This site asks a binder to cover greasy side chains while also satisfying the polar groups scattered among them. Its mostly helical surface mixes tyrosines, which offer both a flat ring and a hydroxyl, with aliphatic patches, amides and charges of both signs. The target is a DUF1217 domain-containing protein from Pseudomonas, possibly just one domain of it.

Target sequence: MSMGTVGSWASAAGLKIFVKDATPAAKSKIQSDKAKQLLRTIGKDPLAIDTIKMASAKLRPKFKDFNPEQVTPTQLGKISTFLKDNGLIDTFTASLMLNAGEEFDKFGVQKKPDDKFNALEYFATQINIIQDRSLKKDVYSNYMVPAYKKAINVLQNLQQFGSTGAAVTVNTKA

The starting design is a 65-residue minibinder: DEEEEEEEEIEELARELKRNIKILQNRLKNGEIGGDMTPEEVEMDKKILEAIKDEFTEAMKELKQ

Folding the sequences together gives this model.
């Protein structure tokens, strides 16, 4: 890595030089507890994705049993691409979901693309970090915090959308 | 421990900034080549990318002490 190419496109390649591996249990618990706290207060936005359009397109079976607390990076990436290609989410939201939880080894190969993670806690963790570092007033935080909140709301709405068919079946007896 | 929690936070921040750099670089490459982005969108993405790179540099300094 000897060249001036590090300064632009190579910046992403240079990022694989080093990020310290952490013991997953200790880091996950501290970050998970803080993420759960934020998720309890972050609010809902039923308009974050047009589930009426999705129902009209008969998409509910595609999201049956969808659980954003137990997704793989591969599953989330496929869902994000599908939603983007059908105009249901904007391209930046799709990119956040596509790259959520990605880790790369020292050879640039994606680690654990099929291991489940909690995508809601992942995005909540990013908000908590921005707020803990007092980045609230700069260009980065003003752009990213709303984007992370939208990703959380989209995932929440997809989970509810996929479960409503089952809930409707039960509730028709009432 | 507060010092251990702060280091974990900086490590996750560095990983996320790396992901966001990748996202914005790819969007700029694809949007400029394909002509899918307005000039205003390009300028906003470039501005955000600069901010993310600055934050990444600072996070890496903190990790190295």
């Amino acid at each position: 890595m000897s060249m001036g190419t590090v300064g632009s496109w190579a910046s992403a390649a240079g990022l694989k030089i080093f990020v310290k591996d952490a013991t997953p249990a200790a880091k996950s618990k501290i970050q998970s507890d803080k993420a759960k706290q934020l998720l309890r207060t972050i609010g809902k936005d039923p308009l974050a994705i047009d589930t009426i359009k999705m129902a009209s397109a008969k998409l509910r079976p595609k999201f049956k049993d969808f659980n954003p607390e137990q997704v793989t990076p591969t599953q989330l990436g496929k869902i994000s691409t599908f939603l983007k290609d059908n105009g249901l989410i904007d391209t930046f939201t799709a990119s956040l979901m596509l790259n959520a939880g990605e880790e790369f080894d020292k050879f640039g190969v994606q680690k654990k693309p099929d291991d489940k993670f909690n995508a809601l806690e992942y995005f909540a963790t990013q908000i908590n970090i921005i707020q803990d570092r007092s980045l609230k007033k700069d260009v980065y935080s003003n752009y990213m915090v709303p984007a992370y909140k939208k990703a959380i709301n989209v995932l929440q709405n997809l989970q509810q959308f996929g479960s409503t068919g089952a809930a409707v079946t039960v509730n028709t007896k009432a | 421990d507060e010092e251990e929690e702060e280091e974990e936070e900086i490590e996750e921040l560095a990983r996320e900034l790396k992901r966001n750099i990748k996202i914005l670089q790819n969007r700029l490459k694809n949007g400029e080549i394909g002509g899918d982005m307005t000039p205003e969108e390009v300028e906003m993405d470039k501005k955000i990318l600069e901010a993310i790179k600055d934050e990444f540099t600072e996070a890496m300094k903190e990790l190295k002490q």

Helix 1 of the binder makes most of the contacts, running from the target's K27 and K34, past Q126 and I129, to F92 and L96. Helix 2 lies against the target's V139, Y140 and Y143. All structures and binding effects here are model predictions, and experiments might show otherwise. Each variant is compared with the parent, meaning the best design so far. Swapped positions always belong to the binder.

The first swap is E8S, in helix 1, where the glutamate rests against the target's K27. The takeaway is that predicted binding deteriorates. Serine finds no steady partner, the binder shifts, and its E5 and E9 both lose salt bridges to the target's K34, although some new contacts form elsewhere. The shift may matter more than the lost touch on K27, but the contacts do not single out a cause.

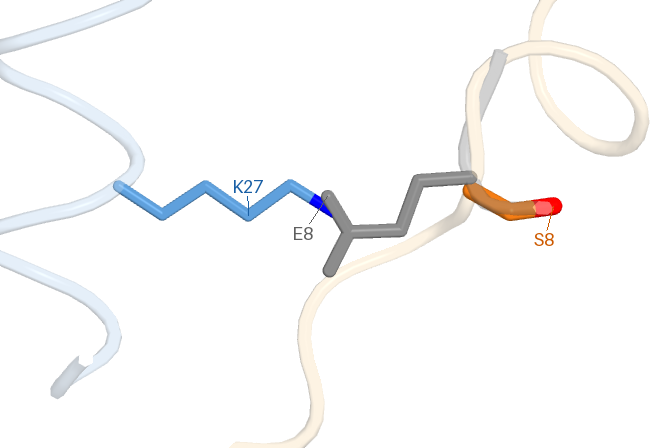
E8S beside the target's K27, with the old binder laid onto the new pose; the old side chain is gray, the new one orange and the target's residues blue. Dashes in these pictures mark polar contacts in a single prediction; the description keeps to bonds found in a majority of the models.

L13F replaces a helix 1 leucine that lies against the target's I129 and R133. Here's the deal with this variant: it is predicted to bind about as well as the parent. The ring keeps both neighbors and reaches the target's Y140, while the binder's E9 loses its salt bridge to K34. There seems to be room for a larger hydrophobic group, with no net reward.

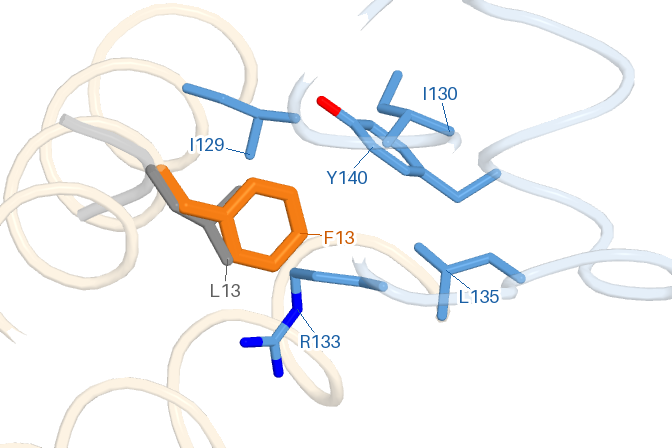
L13F among the target's I129, I130, R133, L135 and Y140.

E12Y changes a helix 1 glutamate that hydrogen-bonds to the target's Q126 and leans on I129. With E12Y in place, the binder is expected to bind worse. Tyrosine retains both contacts and adds the target's T125, but the binder's E5 and E9 lose their salt bridges to K34, and E9 leaves I129. A hydrogen bond to Q126 is apparently not enough, and the size or charge of glutamate may also count.

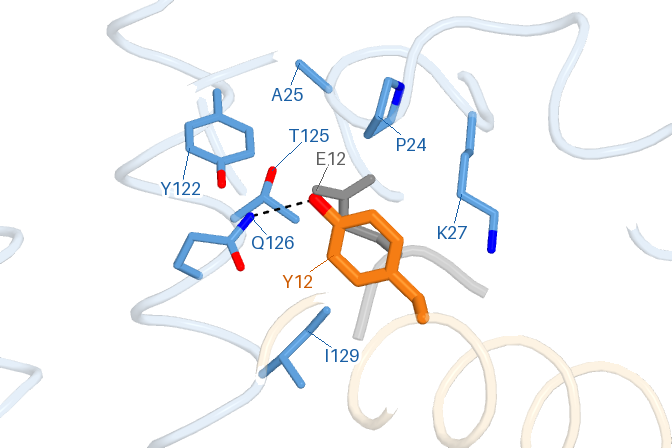
E12Y with the target's Y122, T125, Q126 and I129 among its neighbors.

In helix 2, I48L alters an isoleucine that sits on the target's V139 and Y143. The upshot is that modelled binding improves, and this variant becomes the parent. Leucine keeps those contacts and adds the target's Y140, and as the pose adjusts, the binder's L13 reaches L135. The two side chains are isomers, so shape is the likely explanation: branching farther from the backbone may let leucine settle better among the rings.

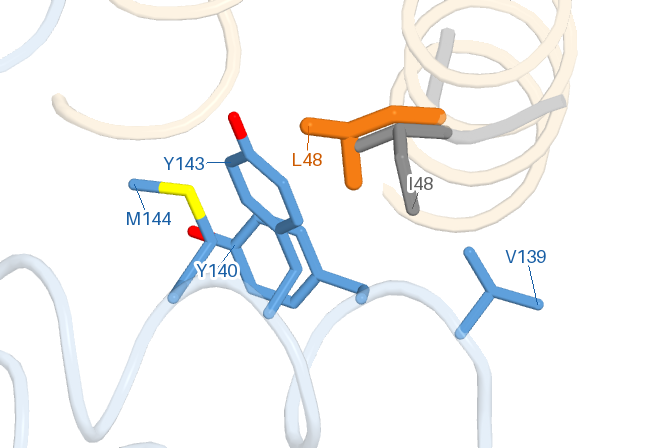
I48L against the target's V139, Y140, Y143 and M144.

On the parent carrying L48, E12N again replaces the glutamate that bonds to the target's Q126 and touches I129. This variant is predicted to bind far worse. Asparagine stays on I129 but loses the hydrogen bond, probably because it is shorter. Tyrosine kept that bond and suffered less, which suggests that reaching Q126 matters. Both swaps also remove a negative charge, and that may be part of their cost.

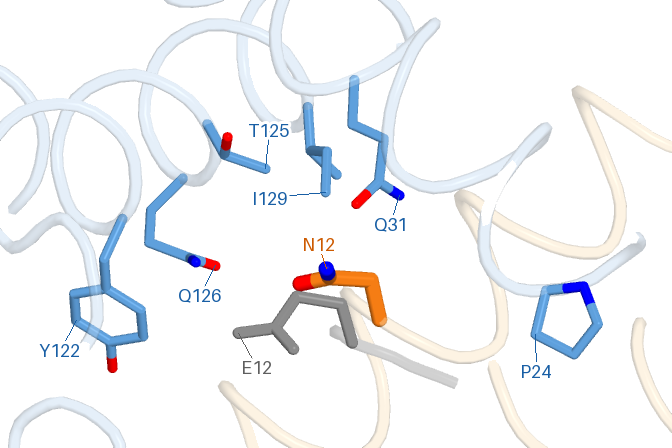
E12N near the target's Q31, Y122, T125, Q126 and I129.

One helical turn along, E16N changes a glutamate that hydrogen-bonds to the target's Y122 and Y148 and lies against Q126 and Y148. With E16N in place, the model expects weaker binding. Asparagine still bonds to both tyrosines and even adds a bond to Q126, but it no longer rests against Y148. A charged carboxylate is generally a stronger acceptor for tyrosine hydroxyls than a neutral amide, so the quality of the bonds and the longer reach may outweigh their number.

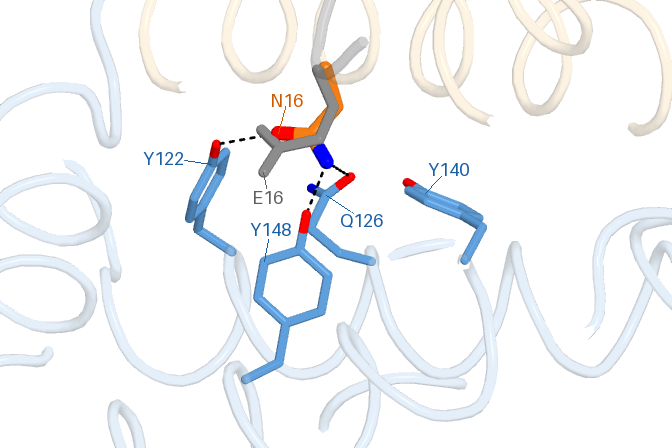
E16N with the target's Y122, Q126, Y140 and Y148.

I52T replaces a helix 2 isoleucine that rests on the target's Y140. The takeaway here is that predicted binding improves, so T52 joins L48 in the parent. Threonine touches the same tyrosine and gains no hydrogen bond to the target, leaving the result unexplained by contacts. A smaller, more polar side chain may simply fit more comfortably beside the ring.

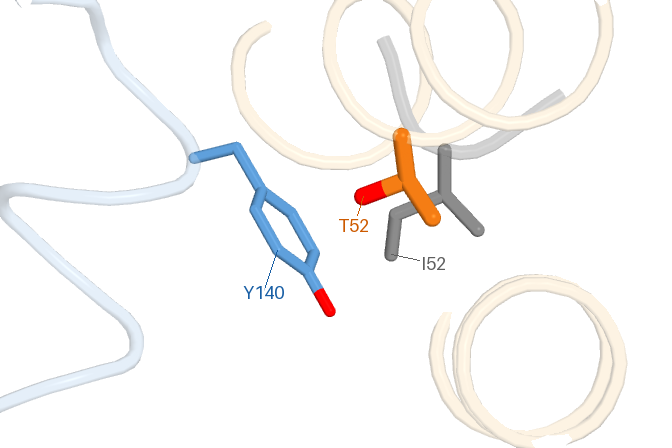
I52T beside the target's Y140.

K22R lengthens a helix 1 side chain that only grazes the target's F104. For this variant, the computed binding is about the same as the parent's. Arginine forms a hydrogen bond to the target's N99 and a salt bridge to E102. Such pairings at the edge of an interface compete with water and restrain a flexible side chain, which could cancel their benefit.

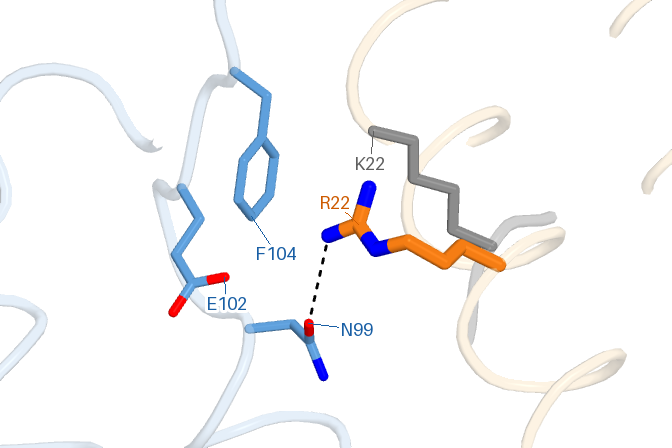
K22R near the target's N99, E102 and F104.

L13F returns, now on the parent carrying L48 and T52, where the leucine lies mainly against the target's I129 and R133. With the swap in place, predicted binding is essentially unchanged. Phenylalanine touches those residues along with L135 and Y140. The agreement between the two backgrounds suggests that leucine already supplies what this hydrophobic patch needs.

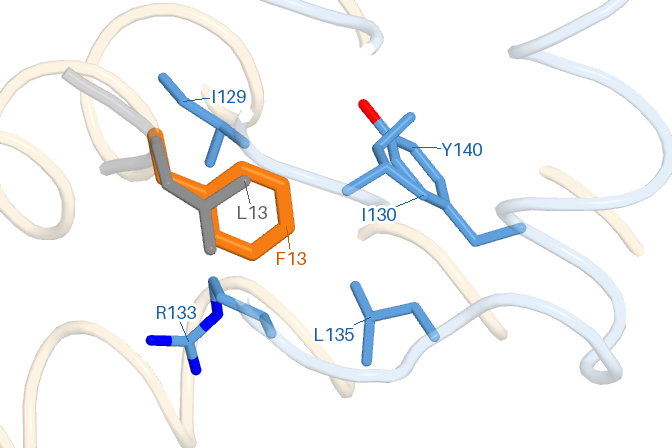
L13F on the updated parent, with the target's I129, I130, R133, L135 and Y140.

K47H changes a helix 2 lysine that just brushes the target's V139. The result is that modelled binding holds steady. Histidine sits more firmly on V139. Farther along the binder, D54 forms a salt bridge with the target's K137, while E55 bonds to the backbone of K137 and moves away from the like charge of D138. These changes look favorable, and the contacts do not explain why they bring no gain.

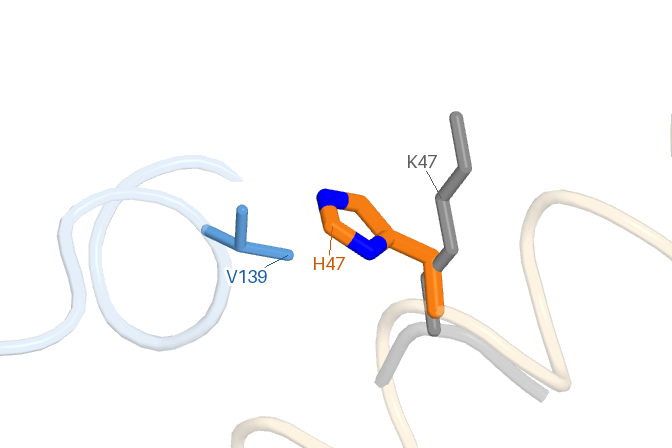
K47H beside the target's V139.

E55H replaces that helix 2 glutamate, which touches the target's L135 and Y140 and sits close to the negative D138. This variant is expected to bind about as well as the parent. Histidine turns the like-charge pairing into a hydrogen bond with D138 and stays on Y140, but gives up L135. Either the changes offset each other, or water already screens most of the repulsion.

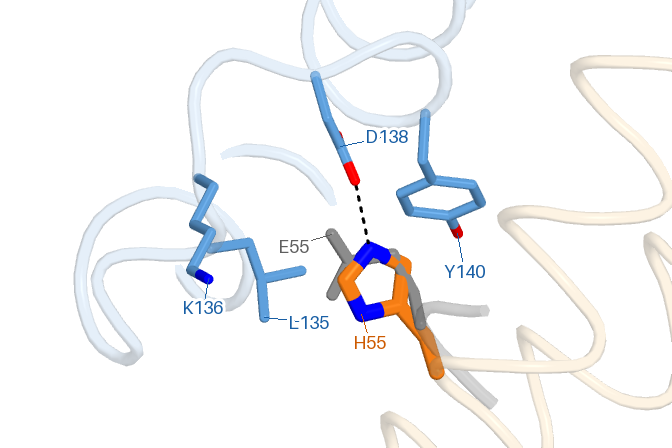
E55H among the target's L135, K136, D138 and Y140.

E8R reverses the charge of the glutamate lying against the target's K27. With E8R in place, the prediction is much the same binding. Arginine leaves K27 and only skims the target's S28 and Q31. Neither the negative charge nor the K27 contact therefore seems essential. Since serine fared worse, a long side chain that favors a helix may be what matters here.

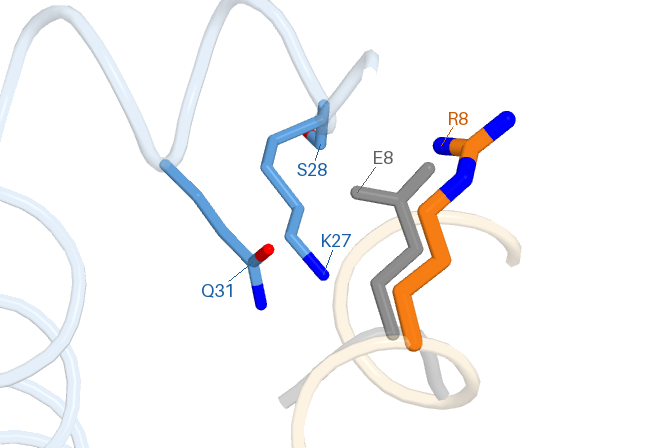
E8R near the target's K27, S28 and Q31.

E16L puts a hydrocarbon in place of the glutamate that bonds to the target's Y122 and Y148 and touches Q126. The takeaway is that computed binding deteriorates. Leucine lies against the target's Q126, I129 and I130 but cannot bond to either tyrosine. The pose shifts, and despite some gains elsewhere, the binder's E12 loses its bond to Q126 and E9 loses K34 and I129. Like asparagine, leucine lacks both the carboxylate and the contact against Y148, which points to a specific fit for glutamate.

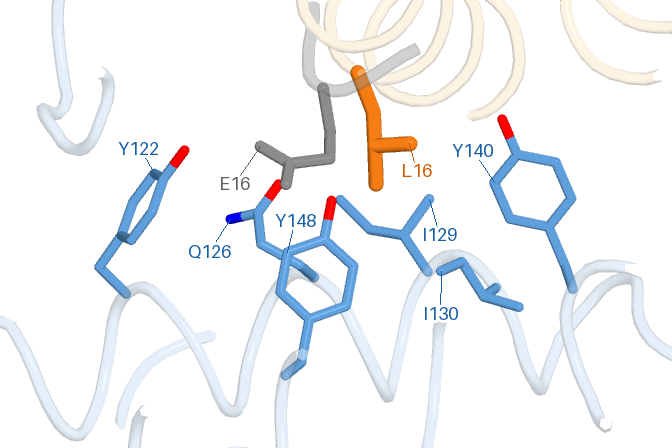
E16L with the target's Y122, Q126, I129, I130, Y140 and Y148.

Near the start of helix 1, E5L changes a glutamate that in the present parent just rests on the target's I30. This variant is predicted to bind about the same. Leucine keeps I30, and the binder's E4 comes to lie against the target's K27. The carbon stretch of glutamate seems to serve this peripheral contact as well as a fully hydrophobic side chain does.

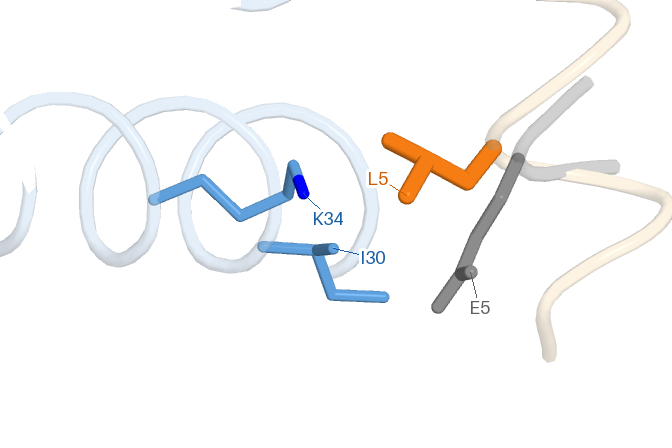
E5L beside the target's I30 and K34.

E11D shortens a helix 1 glutamate that makes only glancing contact with the target's K16. With E11D in place, expected binding stays level. Aspartate has no lasting contact with the target, so the original touch probably contributes little.

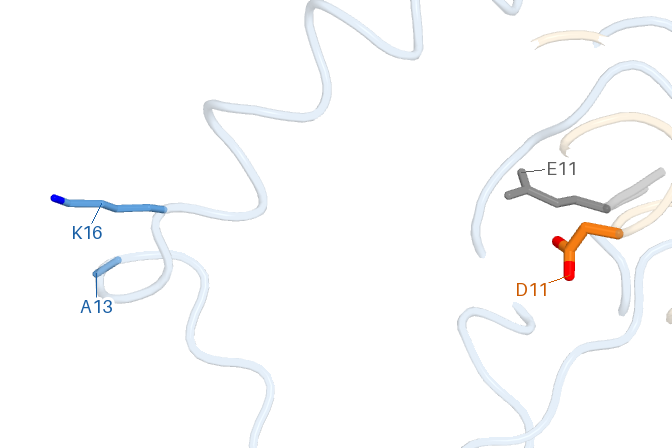
E11D near the target's A13 and K16.

N20A trims a helix 1 asparagine that hydrogen-bonds to the target's Y140 and Y148. The upshot is that predicted binding deteriorates sharply. Alanine makes no steady contact, and a new touch between the binder's R19 and the target's N99 does not compensate. An amide can both donate and accept hydrogen bonds, which suits it to bridging tyrosines. Removing it likely leaves a gap and poorly satisfied hydroxyls in the middle of the interface.

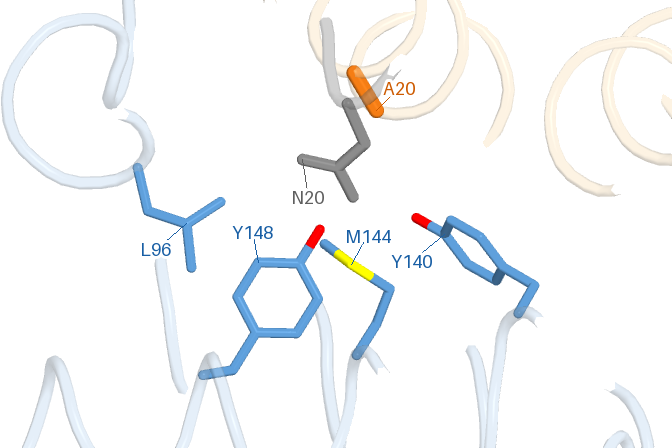
N20A among the target's L96, Y140, M144 and Y148.

E6D shortens a helix 1 glutamate that scarcely reaches the target's R133. This variant comes out about the same in modelled binding. Aspartate has no steady partner, while the binder's D54 and E55 engage the target's K137 as they do with K47H. Seeing the same rearrangement after unrelated swaps suggests that this edge can adopt alternative arrangements of similar worth.

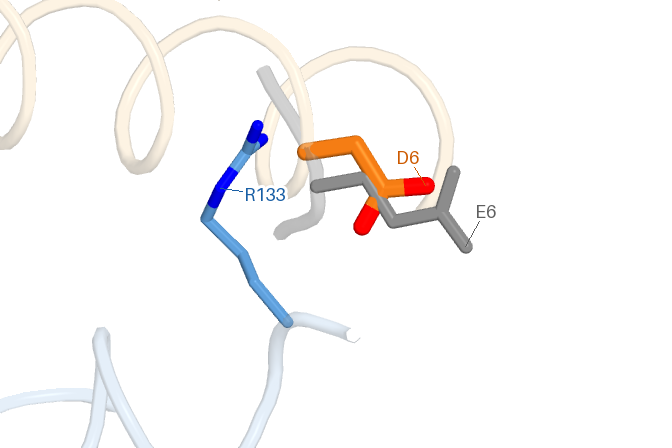
E6D near the target's R133.

E9M replaces a helix 1 glutamate that forms a salt bridge with the target's K34, touches I129 and lies near the like-charged D132. With E9M in place, the binder is predicted to bind about equally well. Methionine keeps only I129, so attraction and repulsion disappear together and may cancel. This also cautions against blaming the loss of this salt bridge alone for earlier setbacks.

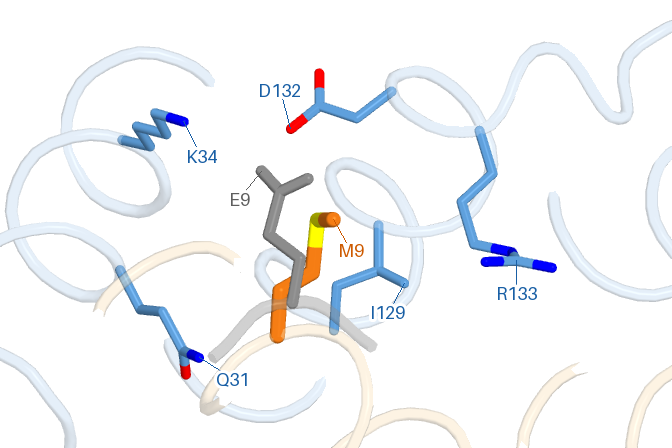
E9M with the target's Q31, K34, I129, D132 and R133.

I23L changes a helix 1 isoleucine nestled against the target's F92, S95, L96 and N99. The takeaway is that predicted binding holds steady. Leucine keeps the same neighbors, and the binder's R27 adds a bond to the backbone of the target's T91 and a contact with S95. Unlike the patch under position 48, this one seems indifferent to where the side chain branches.

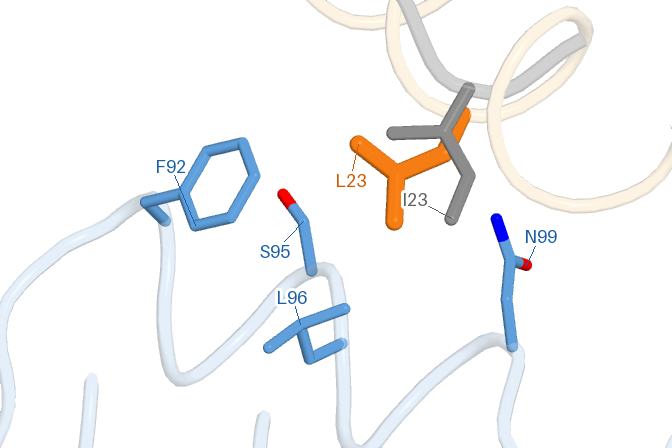
I23L against the target's F92, S95, L96 and N99.

The best design overall is I48L+I52T, which is predicted to bind far better than the start, with a confidently modelled interface.

Final sequence: DEEEEEEEEIEELARELKRNIKILQNRLKNGEIGGDMTPEEVEMDKKLLEATKDEFTEAMKELKQ

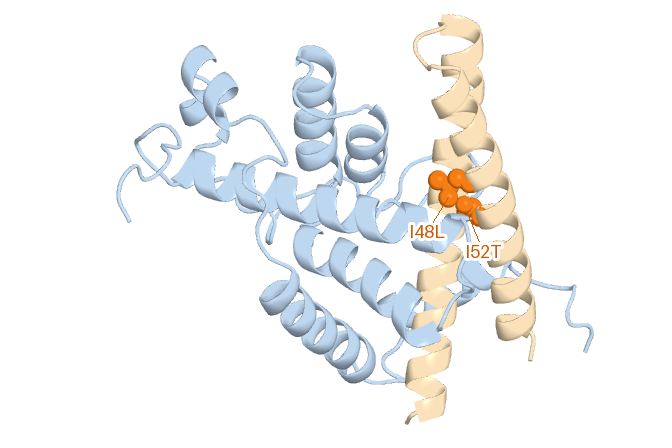
The whole final complex, with the target in pale blue, the binder in pale orange and the side chains that differ from the start as orange spheres.

For this target, the predictions favor a precise polar center on helix 1. The binder's E12 reaches the target's Q126, E16 bonds to Y122 and Y148, and N20 bridges Y140 and Y148. Every swap tried at these positions weakens predicted binding, E12N and N20A most severely, so keep the two glutamates and the asparagine and avoid shorter or greasier replacements. The binder's R19 and R27 add hydrogen bonds and E62 pairs with the target's R133, but their importance is untested.

Around that center, the predictions favor well-fitted packing over added bulk. On helix 2, leucine at 48 suits the target's V139, Y140, Y143 and M144, and the smaller threonine at 52 suits Y140. On helix 1, position 13 accepts leucine or phenylalanine against I129 and R133, and position 23 accepts isoleucine or leucine against F92 and L96. Binder positions 5, 6, 9, 11, 22, 47 and 55 tolerate the swaps tried, and position 8 takes glutamate or arginine but does worse with serine. Extra salt bridges and hydrogen bonds along this rim bring no predicted gain, so the predictions favor preserving the polar center and refining how helix 2 sits on the patch around the target's Y140.